Student: The target is a MerR family transcriptional regulator from Salipiger: MRIAEFARATGFPVDTLRYYEKIGLIDPPLRDSAGHRVYGDAELRWAEFLHRLRTTGMSISEMLAYARARAEGDATAPERAEMLRQHRAEVAARVANLQECLSVLDTKIATYEAMMSDAKGPDHAAPDHRDQRGTRPQAAE
The starting antibody Fv is: VH: EVTLKESGPALVKPTQTLTLTCTFSGFSLSTSRVRAGWIRQPPGKALEWLANIWWFGVKDYNPSLKNRLTISKDTSKNQVVLTMTNMDPVDTATYYCARIKSSRFDVWGQGTMVTVSS VL: DIQMTQSPSSLSASVGDRVTITCLASEDINSYLAWYQQKPGKAPKLLIYAASSLESGVPSRFSGSGSGTDYTLTISSLQPEDFATYYCQQSDFVLWTFGGGTKVEIK

Computed backbone of the complex, before any changes:
Amino acid sequence: MRIAEFARATGFPVDTLRYYEKIGLIDPPLRDSAGHRVYGDAELRWAEFLHRLRTTGMSISEMLAYARARAEGDATAPERAEMLRQHRAEVAARVANLQECLSVLDTKIATYEAMMSDAKGPDHAAPDHRDQRGTRPQAAE
Amino acid sequence: EVTLKESGPALVKPTQTLTLTCTFSGFSLSTSRVRAGWIRQPPGKALEWLANIWWFGVKDYNPSLKNRLTISKDTSKNQVVLTMTNMDPVDTATYYCARIKSSRFDVWGQGTMVTVSS
Amino acid sequence: DIQMTQSPSSLSASVGDRVTITCLASEDINSYLAWYQQKPGKAPKLLIYAASSLESGVPSRFSGSGSGTDYTLTISSLQPEDFATYYCQQSDFVLWTFGGGTKVEIK
């Protein structure tokens, strides 16, 4: 496939793929008789993996270190596995933080839904507007 | 507890080669897959990154100093070593080693002051 | 090369003040940004990584925000132990780059 189709298939912009070739993340592809870059299945699988690393928060410098180790062959498989384990731990920490944020949002939504019910409720309570300030049960915001 | 300690000469003459050693305590470089880096700070100035090393030997250098720097590790001594050639008075600084976690320096040594003068 | 422009270079503040420090990258660094605190005569200490993640053991009055090229460190209520110099640092590219620092002084 040609570079534009390869970009669509991998999720990387064309300029990103050219940059990755320049810095050694992606090997120079074969060229056709007109001089155009041609990509096969092996190139596609590698670029798809790089995209997953990038979108989960691996830096360019980290991806380069991984690529250099990979170029040395199967002997570096244990080292590459440890790089991915450490990266996974960083991703898991971010997932845990986002889950905590969801819990906070759930609490906030429930608070506003309760306020909507109280605001709709009949004005049968004593004129307790003094409580709108001085007796909030939660820390002031 | 993980600690790092820099060691090396406090005074270096111009043109000499500086060798700094970062010794790790609280874990083993031979069994741990740990990255390390070197940073310097001239008196009263900002931090400047020098070099990083991966536990499998991949190295990255500040390109403005690339021809002068060598980073290596000696797992038998639990050490990371920085060598800087052709020292000049402008290289007078405090030199730090640090552990790298992902994309950050999470544990720092106390630093060692290196003065370059005649 | 990625340049990191940090501002202000210094500021004076009182205990209890809200302090903000900005860091501008010359290119998109994709939130690969850390913040460090350095007290006189001591090594830097990591506060924030990945633009907004608080390092373990760092007080919750410190927070980081931003994306792309623009990043901010905020101290919500300045404490006496927070008078220090603060550095941002990018690490997306192979060349790791620090900002010029922001000195926070007591008023």
């Amino acid at each position: 496939m040609r570079i534009a189709e390869f970009a669509r298939a991998t999720g990387f912009p064309v300029d990103t793929l050219r940059y990755y070739e320049k810095i050694g993340l992606i090997d120079p592809p074969l060229r056709d008789s007109a001089g155009h870059r041609v990509y096969g299945d092996a190139e596609l699988r590698w670029a798809e993996f790089l995209h997953r690393l990038r979108t989960t928060g691996m830096s360019i410098s980290e991806m380069l270190a991984y690529a250099r180790a990979r170029a040395e062959g199967d002997a570096t498989a244990p080292e590459r596995a440890e790089m991915l384990r450490q990266h996974r731990a960083e991703v898991a920490a971010r997932v845990a933080n986002l889950q905590e944020c969801l819990s906070v949002l759930d609490t906030k939504i429930a608070t506003y839904e309760a306020m909507m019910s109280d605001a709709k409720g009949p004005d049968h309570a004593a004129p307790d507007h003094r409580d709108q300030r001085g007796t909030r049960p939660q820390a002031a915001e | 507890e993980v600690t790092l300690k820099e060691s090396g000469p406090a005074l270096v003459k111009p043109t000499q080669t500086l060798t700094l050693t970062c010794t790790f305590s609280g874990f083993s470089l031979s069994t741990s897959r740990v990255r390390a880096g070197w940073i310097r700070q001239p008196p009263g100035k900002a931090l400047e990154w020098l070099a990083n090393i991966w536990w499998f030997g991949v190295k990255d250098y500040n390109p403005s100093l690339k021809n002068r720097l060598t980073i290596s590790k000696d797992t038998s001594k639990n050490q990371v070593v920085l060598t800087m050639t052709n020292m000049d008075p402008v290289d007078t600084a405090t030199y730090y080693c640090a552990r790298i976690k992902s994309s950050r320096f999470d544990v720092w040594g106390q630093g060692t002051m290196v003065t370059v003068s005649s | 090369d990625i340049q990191m422009t940090q501002s202000p270079s210094s500021l004076s503040a009182s205990v209890g003040d809200r302090v903000t420090i900005t860091c501008l990258a010359s290119e998109d660094i994709n939130s690969y940004l850390a913040w460090y605190q350095q007290k006189p005569g001591k090594a830097p200490k990591l506060l924030i990584y990945a633009a907004s993640s608080l390092e373990s053991g760092v007080p919750s009055r410190f927070s980081g925000s931003g994306s792309g090229t623009d990043y901010t460190l905020t101290i919500s209520s300045l404490q006496p132990e927070d008078f220090a110099t603060y550095y941002c640092q990018q690490s997306d590219f192979v060349l790791w780059t620090f900002g010029g620092g922001t000195k926070v002084e007591i008023k």

Tutor: All structures here, and all judgments of whether binding rises, falls or holds, are computed rather than measured.

Student: Numbering each chain sequentially, is binding enhanced by VH Val58 to Leu?

Tutor: Yes, it is predicted to be enhanced. In CDR-H2, both side chains rest against the target's helical residues Ala65 and Arg68. With the partners unchanged, the longer leucine probably fills the space beside them better. This variant becomes the parent.

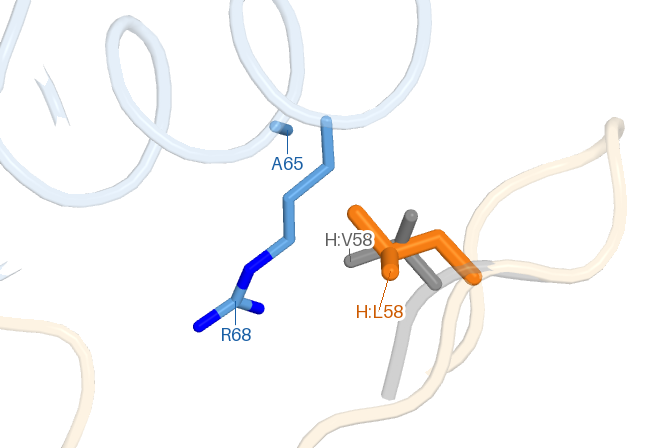
VH Val58 to Leu beside Ala65 and Arg68, with the old side chain gray, the new one orange and target residues blue. Only one of the repeated predictions is pictured each time, with dashes for its possible hydrogen bonds; the text follows the consensus of the predictions, so the two can differ.

Student: Do VH Arg33 to His and Leu58 to Lys do anything to binding at all?

Tutor: Yes, they greatly weaken predicted binding. In CDR-H1, His33 keeps arginine's contacts with target Glu82 and Gln86 but lacks its salt bridge to Glu79. Lys58 touches Ala65 but leaves Arg68, perhaps through repulsion between positive charges. VH Asp60 also loses its salt bridge to Arg68, and VH Trp55 its hydrogen bond to Glu79. Neither mutation can be blamed alone.

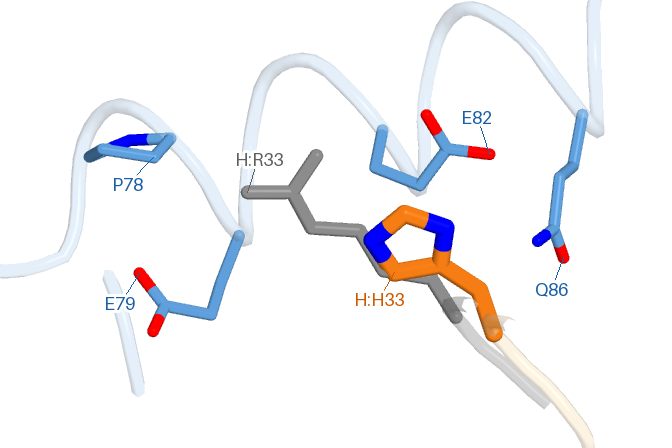
VH Arg33 to His near target Glu79, Glu82 and Gln86.

Student: Do VH Arg35 to Lys and Trp55 to Gly reduce affinity?

Tutor: Yes, predicted affinity falls sharply, and no reliable bound arrangement emerges. In the parent, Arg35 only grazes target Glu62, whereas Trp55 hydrogen-bonds to Glu79 and lies against Glu82, Met83 and Gln86. Removing that broad ring from the helix surface is a plausible cause, though it is not tested separately.

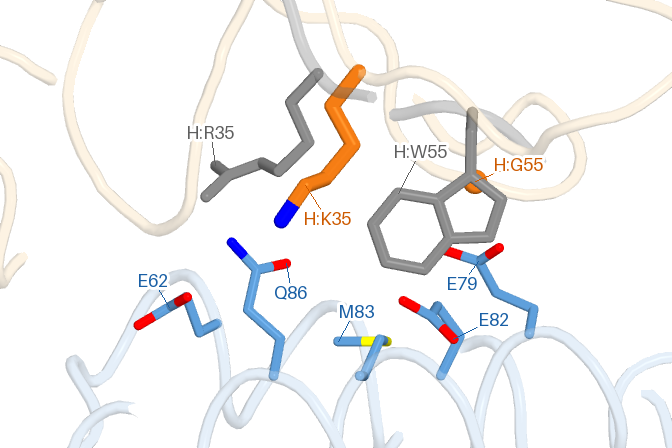
VH Trp55 to Gly and Arg35 to Lys with target Glu62, Glu79, Glu82, Met83 and Gln86.

Student: What's the binding verdict on VH Arg104 to Ala with VL Ser91 to Leu?

Tutor: Unfavorable: much weaker modelled binding. Arg104 in CDR-H3 forms a salt bridge with target Glu90, while alanine makes no lasting contact. VL position 91 only brushes Ser59 and Ser61 either way. VH Arg33 also loses its bonds to Glu79 and Gln86, and VH Trp55 its bond to Glu79, suggesting a wider disturbance.

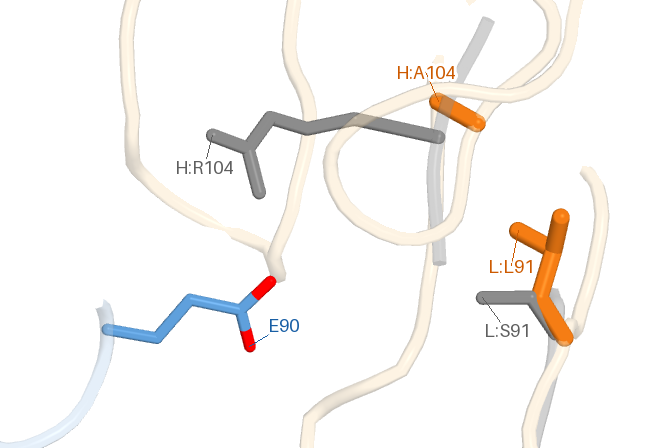
VL Ser91 to Leu and VH Arg104 to Ala with target Glu90.

Student: What's the binding outcome of VH Arg33 to Lys?

Tutor: No meaningful shift is predicted. Lysine keeps the packing against target Glu82 and the backbone hydrogen bond with Gln86, but gives up the Glu79 salt bridge. That bridge therefore seems dispensable, at least while the position stays positive. The parent keeps arginine.

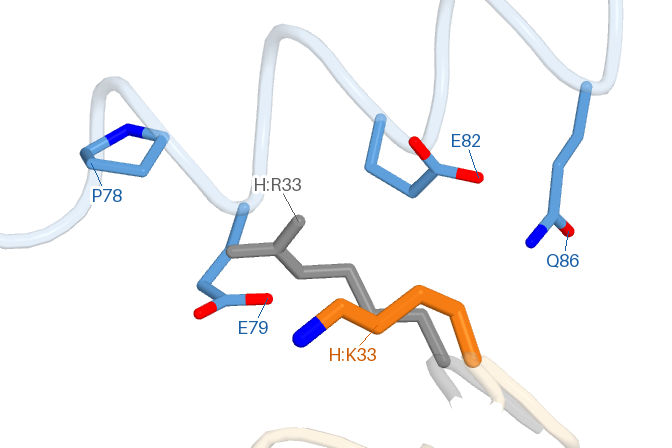
VH Arg33 to Lys near target Glu79, Glu82 and Gln86.

Student: Are VH Arg33 to Leu and Ser103 to Arg tolerated without loss of affinity?

Tutor: No, computed affinity is lost. Leu33 retains only the contact with target Glu82. Where Ser103 hydrogen-bonds to Glu62, Arg103 forms salt bridges with Glu62 and Glu90 and bonds to the Gly57 backbone. VH Lys59 and Ser102 gain hydrogen bonds too, but VH Trp55 loses its bond to Glu79 and VH Arg104 its bridge to Glu90. The adjacent arginines may compete for that glutamate, so new contacts need not mean a net gain.

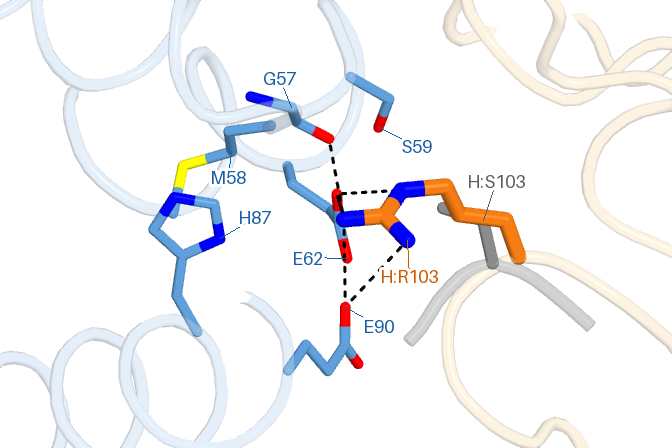
VH Ser103 to Arg near target Gly57, Glu62 and Glu90.

Student: Is binding enhanced by VH Phe56 to Tyr?

Tutor: No, it is predicted to be diminished. The CDR-H2 ring still sits against target Ala69, Glu79 and Met83, and its new hydroxyl bonds to the Ala65 backbone. VH Ser102 gains a bond to Glu62, but VH Arg33 and Trp55 lose their polar links to Glu79. Accommodating a hydroxyl in this partly nonpolar spot may cost more than its bond repays.

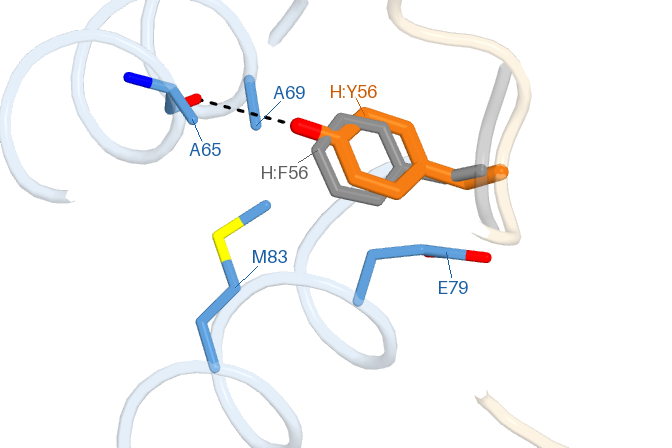
VH Phe56 to Tyr among target Ala65, Ala69, Glu79 and Met83.

Student: Does combining VH Arg33 to Lys, Ala36 to Val and Ser103 to Asn with VL Tyr32 to Phe do anything to binding?

Tutor: Yes, it strengthens predicted binding. Asn103 keeps serine's hydrogen bond to target Glu62, nestles against that residue and adds a bond to Ser59, as suits an amide that can both donate and accept. In CDR-L1, Phe32 still covers the target loop of Gly57, Met58 and Ser59, without tyrosine's bonds to its backbone. Lys33 again drops the Glu79 bridge, and position 36 has no stable contact either way. Individual contributions are unresolved, and all four mutations enter the new parent.

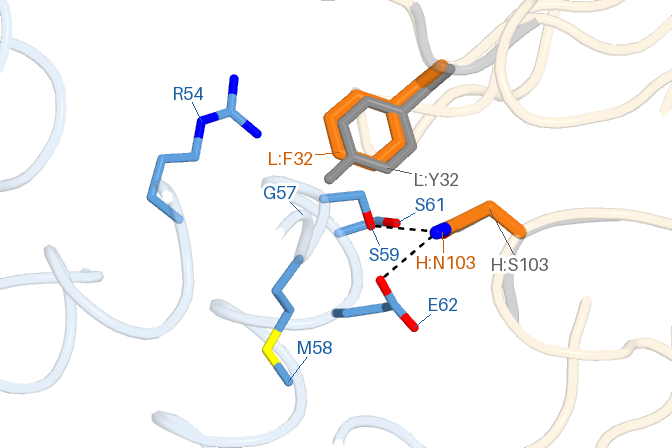
VL Tyr32 to Phe and VH Ser103 to Asn by target Gly57, Met58, Ser59 and Glu62.

Student: Do VH Lys33 to Ser, Trp55 to Ile and Ser102 to His, plus VL Asp92 to Thr, reduce affinity?

Tutor: Yes, expected affinity drops steeply, with no trustworthy placement on the target. In the parent, Lys33 and Trp55 engage target Glu82 and Gln86, Ser102 touches Glu90, and Asp92 in CDR-L3 forms a salt bridge with Arg54. Several patches change at once, so the cause cannot be narrowed down.

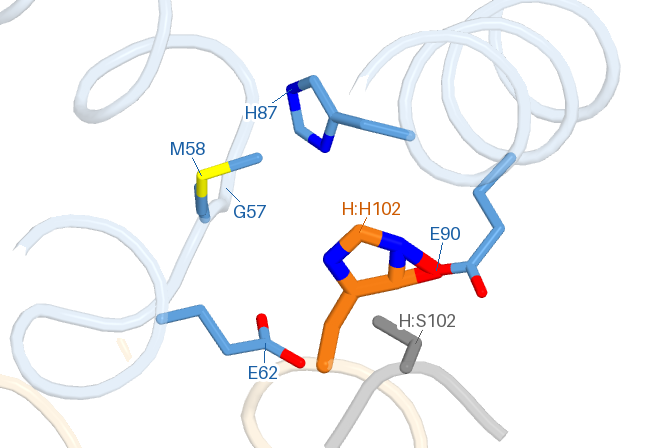
VH Ser102 to His near target Glu62, His87 and Glu90.

Student: What's the verdict on VH Phe56 to His, Asp60 to Gln and Asn103 to Arg, with VL Asp92 to Gln?

Tutor: Unfavorable: far weaker predicted binding, and the new contacts are too uncertain to describe. The glutamines remove the negative charges facing target Arg68 and Arg54, histidine makes the ring beside Met83 more polar, and arginine replaces the amide bonded to Ser59 and Glu62. Any of these could contribute.

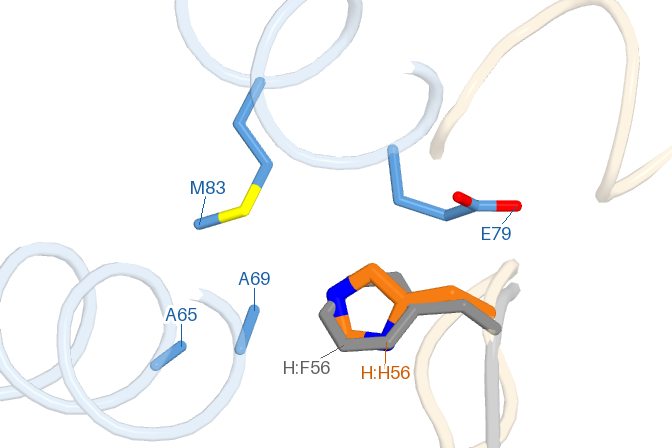
VH Phe56 to His, laid onto the earlier design's pose, with target Ala65, Ala69, Glu79 and Met83.

Student: What's the binding outcome of VL Asp92 to Leu alone?

Tutor: A large predicted reduction, leaving no dependable model of the complex. Asp92 pairs with target Arg54 and hydrogen-bonds to the Ile60 backbone, while its own backbone bonds to those of Ile60 and Ser61. Leucine's side chain offers neither charge nor hydrogen bonding. This points to Asp92 as an anchor, and its loss may help explain the previous two variants.

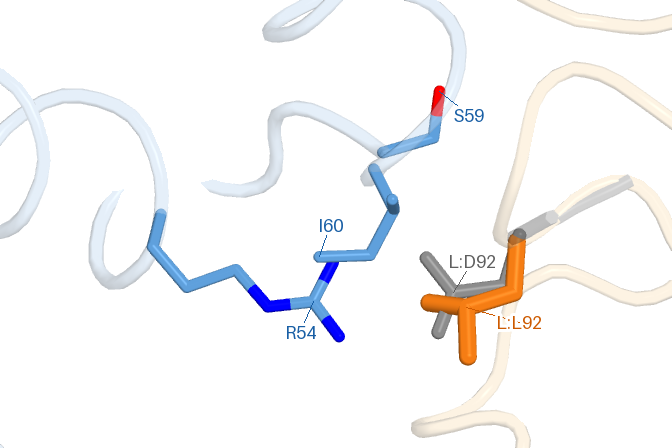
VL Asp92 to Leu, laid onto the earlier design's pose, with target Arg54, Ser59 and Ile60.

Student: Is VH Ser102 to Gly tolerated without loss of affinity?

Tutor: Yes, with modelled affinity about unchanged. Serine leans on target Glu90, whereas glycine merely skims Glu62, so this CDR-H3 side chain apparently contributes little. The parent keeps serine.

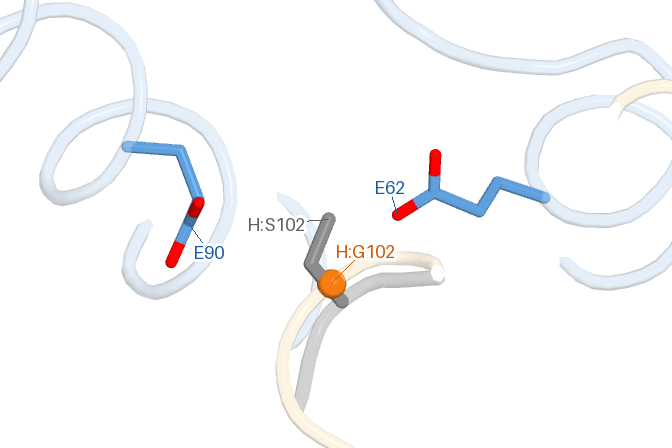
VH Ser102 to Gly with target Glu62 and Glu90.

Student: Is binding enhanced by VH Lys33 to Arg, Leu58 to Val and Asn103 to Ser, with VL Phe32 to Tyr?

Tutor: No, it is predicted to be greatly diminished. This restores the starting sequence apart from VH Val36. Arg33 regains its bridge to target Glu79, and Tyr32 its bonds to the Gly57 and Met58 backbones. However, Val58 loses Ala65 and hardly reaches Arg68, while Ser103 bonds to Ser59 and Glu62 without asparagine's packing. Close fit may matter more here than the recovered polar bonds.

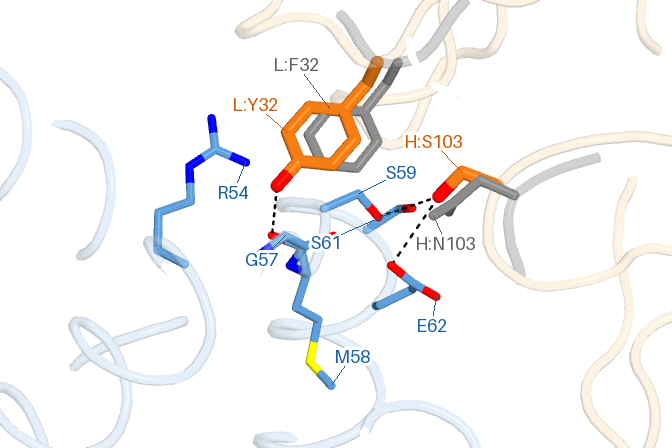
VL Phe32 to Tyr and VH Asn103 to Ser by target Gly57, Met58, Ser59 and Glu62.

Student: Do VL Ser31 to Asn and Phe32 to Ile do anything to binding?

Tutor: Yes, they strengthen computed binding, and both are kept. Position 31 has no persistent target contact before or after. Ile32 touches Ser59 but gives up Gly57 and Met58, and VH Phe56 loses contact with Ala69. The contacts do not explain this gain.

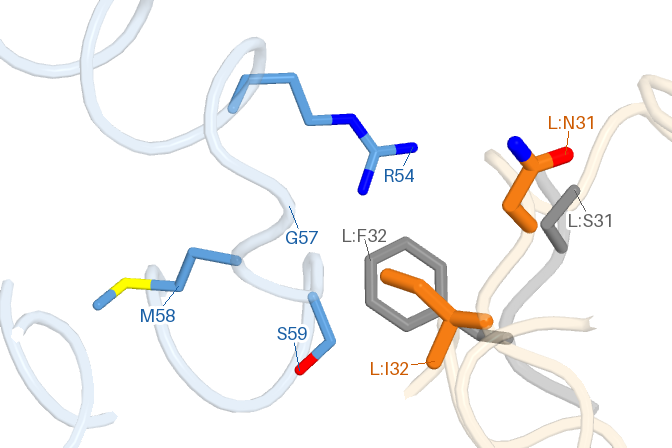
VL Phe32 to Ile and Ser31 to Asn near target Arg54, Gly57, Met58 and Ser59.

Student: Which design is best overall?

Tutor: That last variant, whose sequence is: VH: EVTLKESGPALVKPTQTLTLTCTFSGFSLSTSKVRVGWIRQPPGKALEWLANIWWFGLKDYNPSLKNRLTISKDTSKNQVVLTMTNMDPVDTATYYCARIKSNRFDVWGQGTMVTVSS VL: DIQMTQSPSSLSASVGDRVTITCLASEDINNILAWYQQKPGKAPKLLIYAASSLESGVPSRFSGSGSGTDYTLTISSLQPEDFATYYCQQSDFVLWTFGGGTKVEIK

It carries VH Arg33 to Lys, Ala36 to Val, Val58 to Leu and Ser103 to Asn, plus VL Ser31 to Asn and Tyr32 to Ile. It is predicted to bind far better than the start, with a confidently modelled interface.

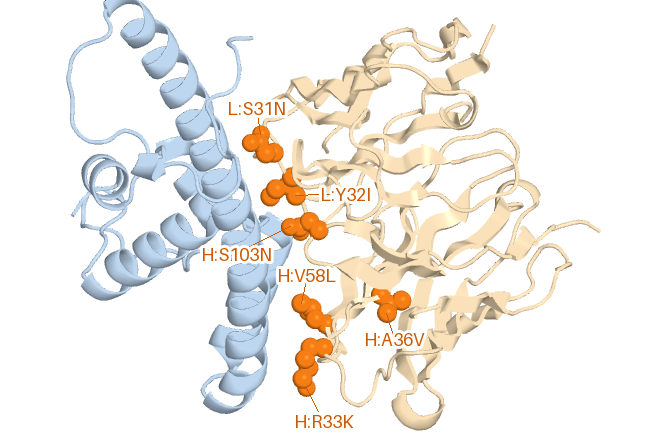
The whole final complex, with the target pale blue, the binder pale orange and side chains that differ from the start as orange spheres.

Student: What does this target want from a binder?

Tutor: The predictions favor large nonpolar side chains against its helices: VH Trp54, Trp55 and Phe56 around target Met83, and VH Leu58 against Ala65 and Arg68. They also favor matching charges, with VL Asp92 facing Arg54, VH Asp60 facing Arg68 and VH Arg104 facing Glu90. Single mutations support Leu58, Phe56 and Asp92; the rest depends on contacts or combined changes.

The favored design also has an amide at VH 103 and a nonpolar residue at VL 32, by target Ser59. VH 33 accepts lysine or arginine, and VH 102 serine or glycine. The predictions argue against removing the VL Asp92 carboxylate or adding a hydroxyl to VH Phe56. Less directly, they disfavor shrinking VH Trp55, neutralizing VH 33, 60 or 104, and placing a positive charge at VH 58 or 103.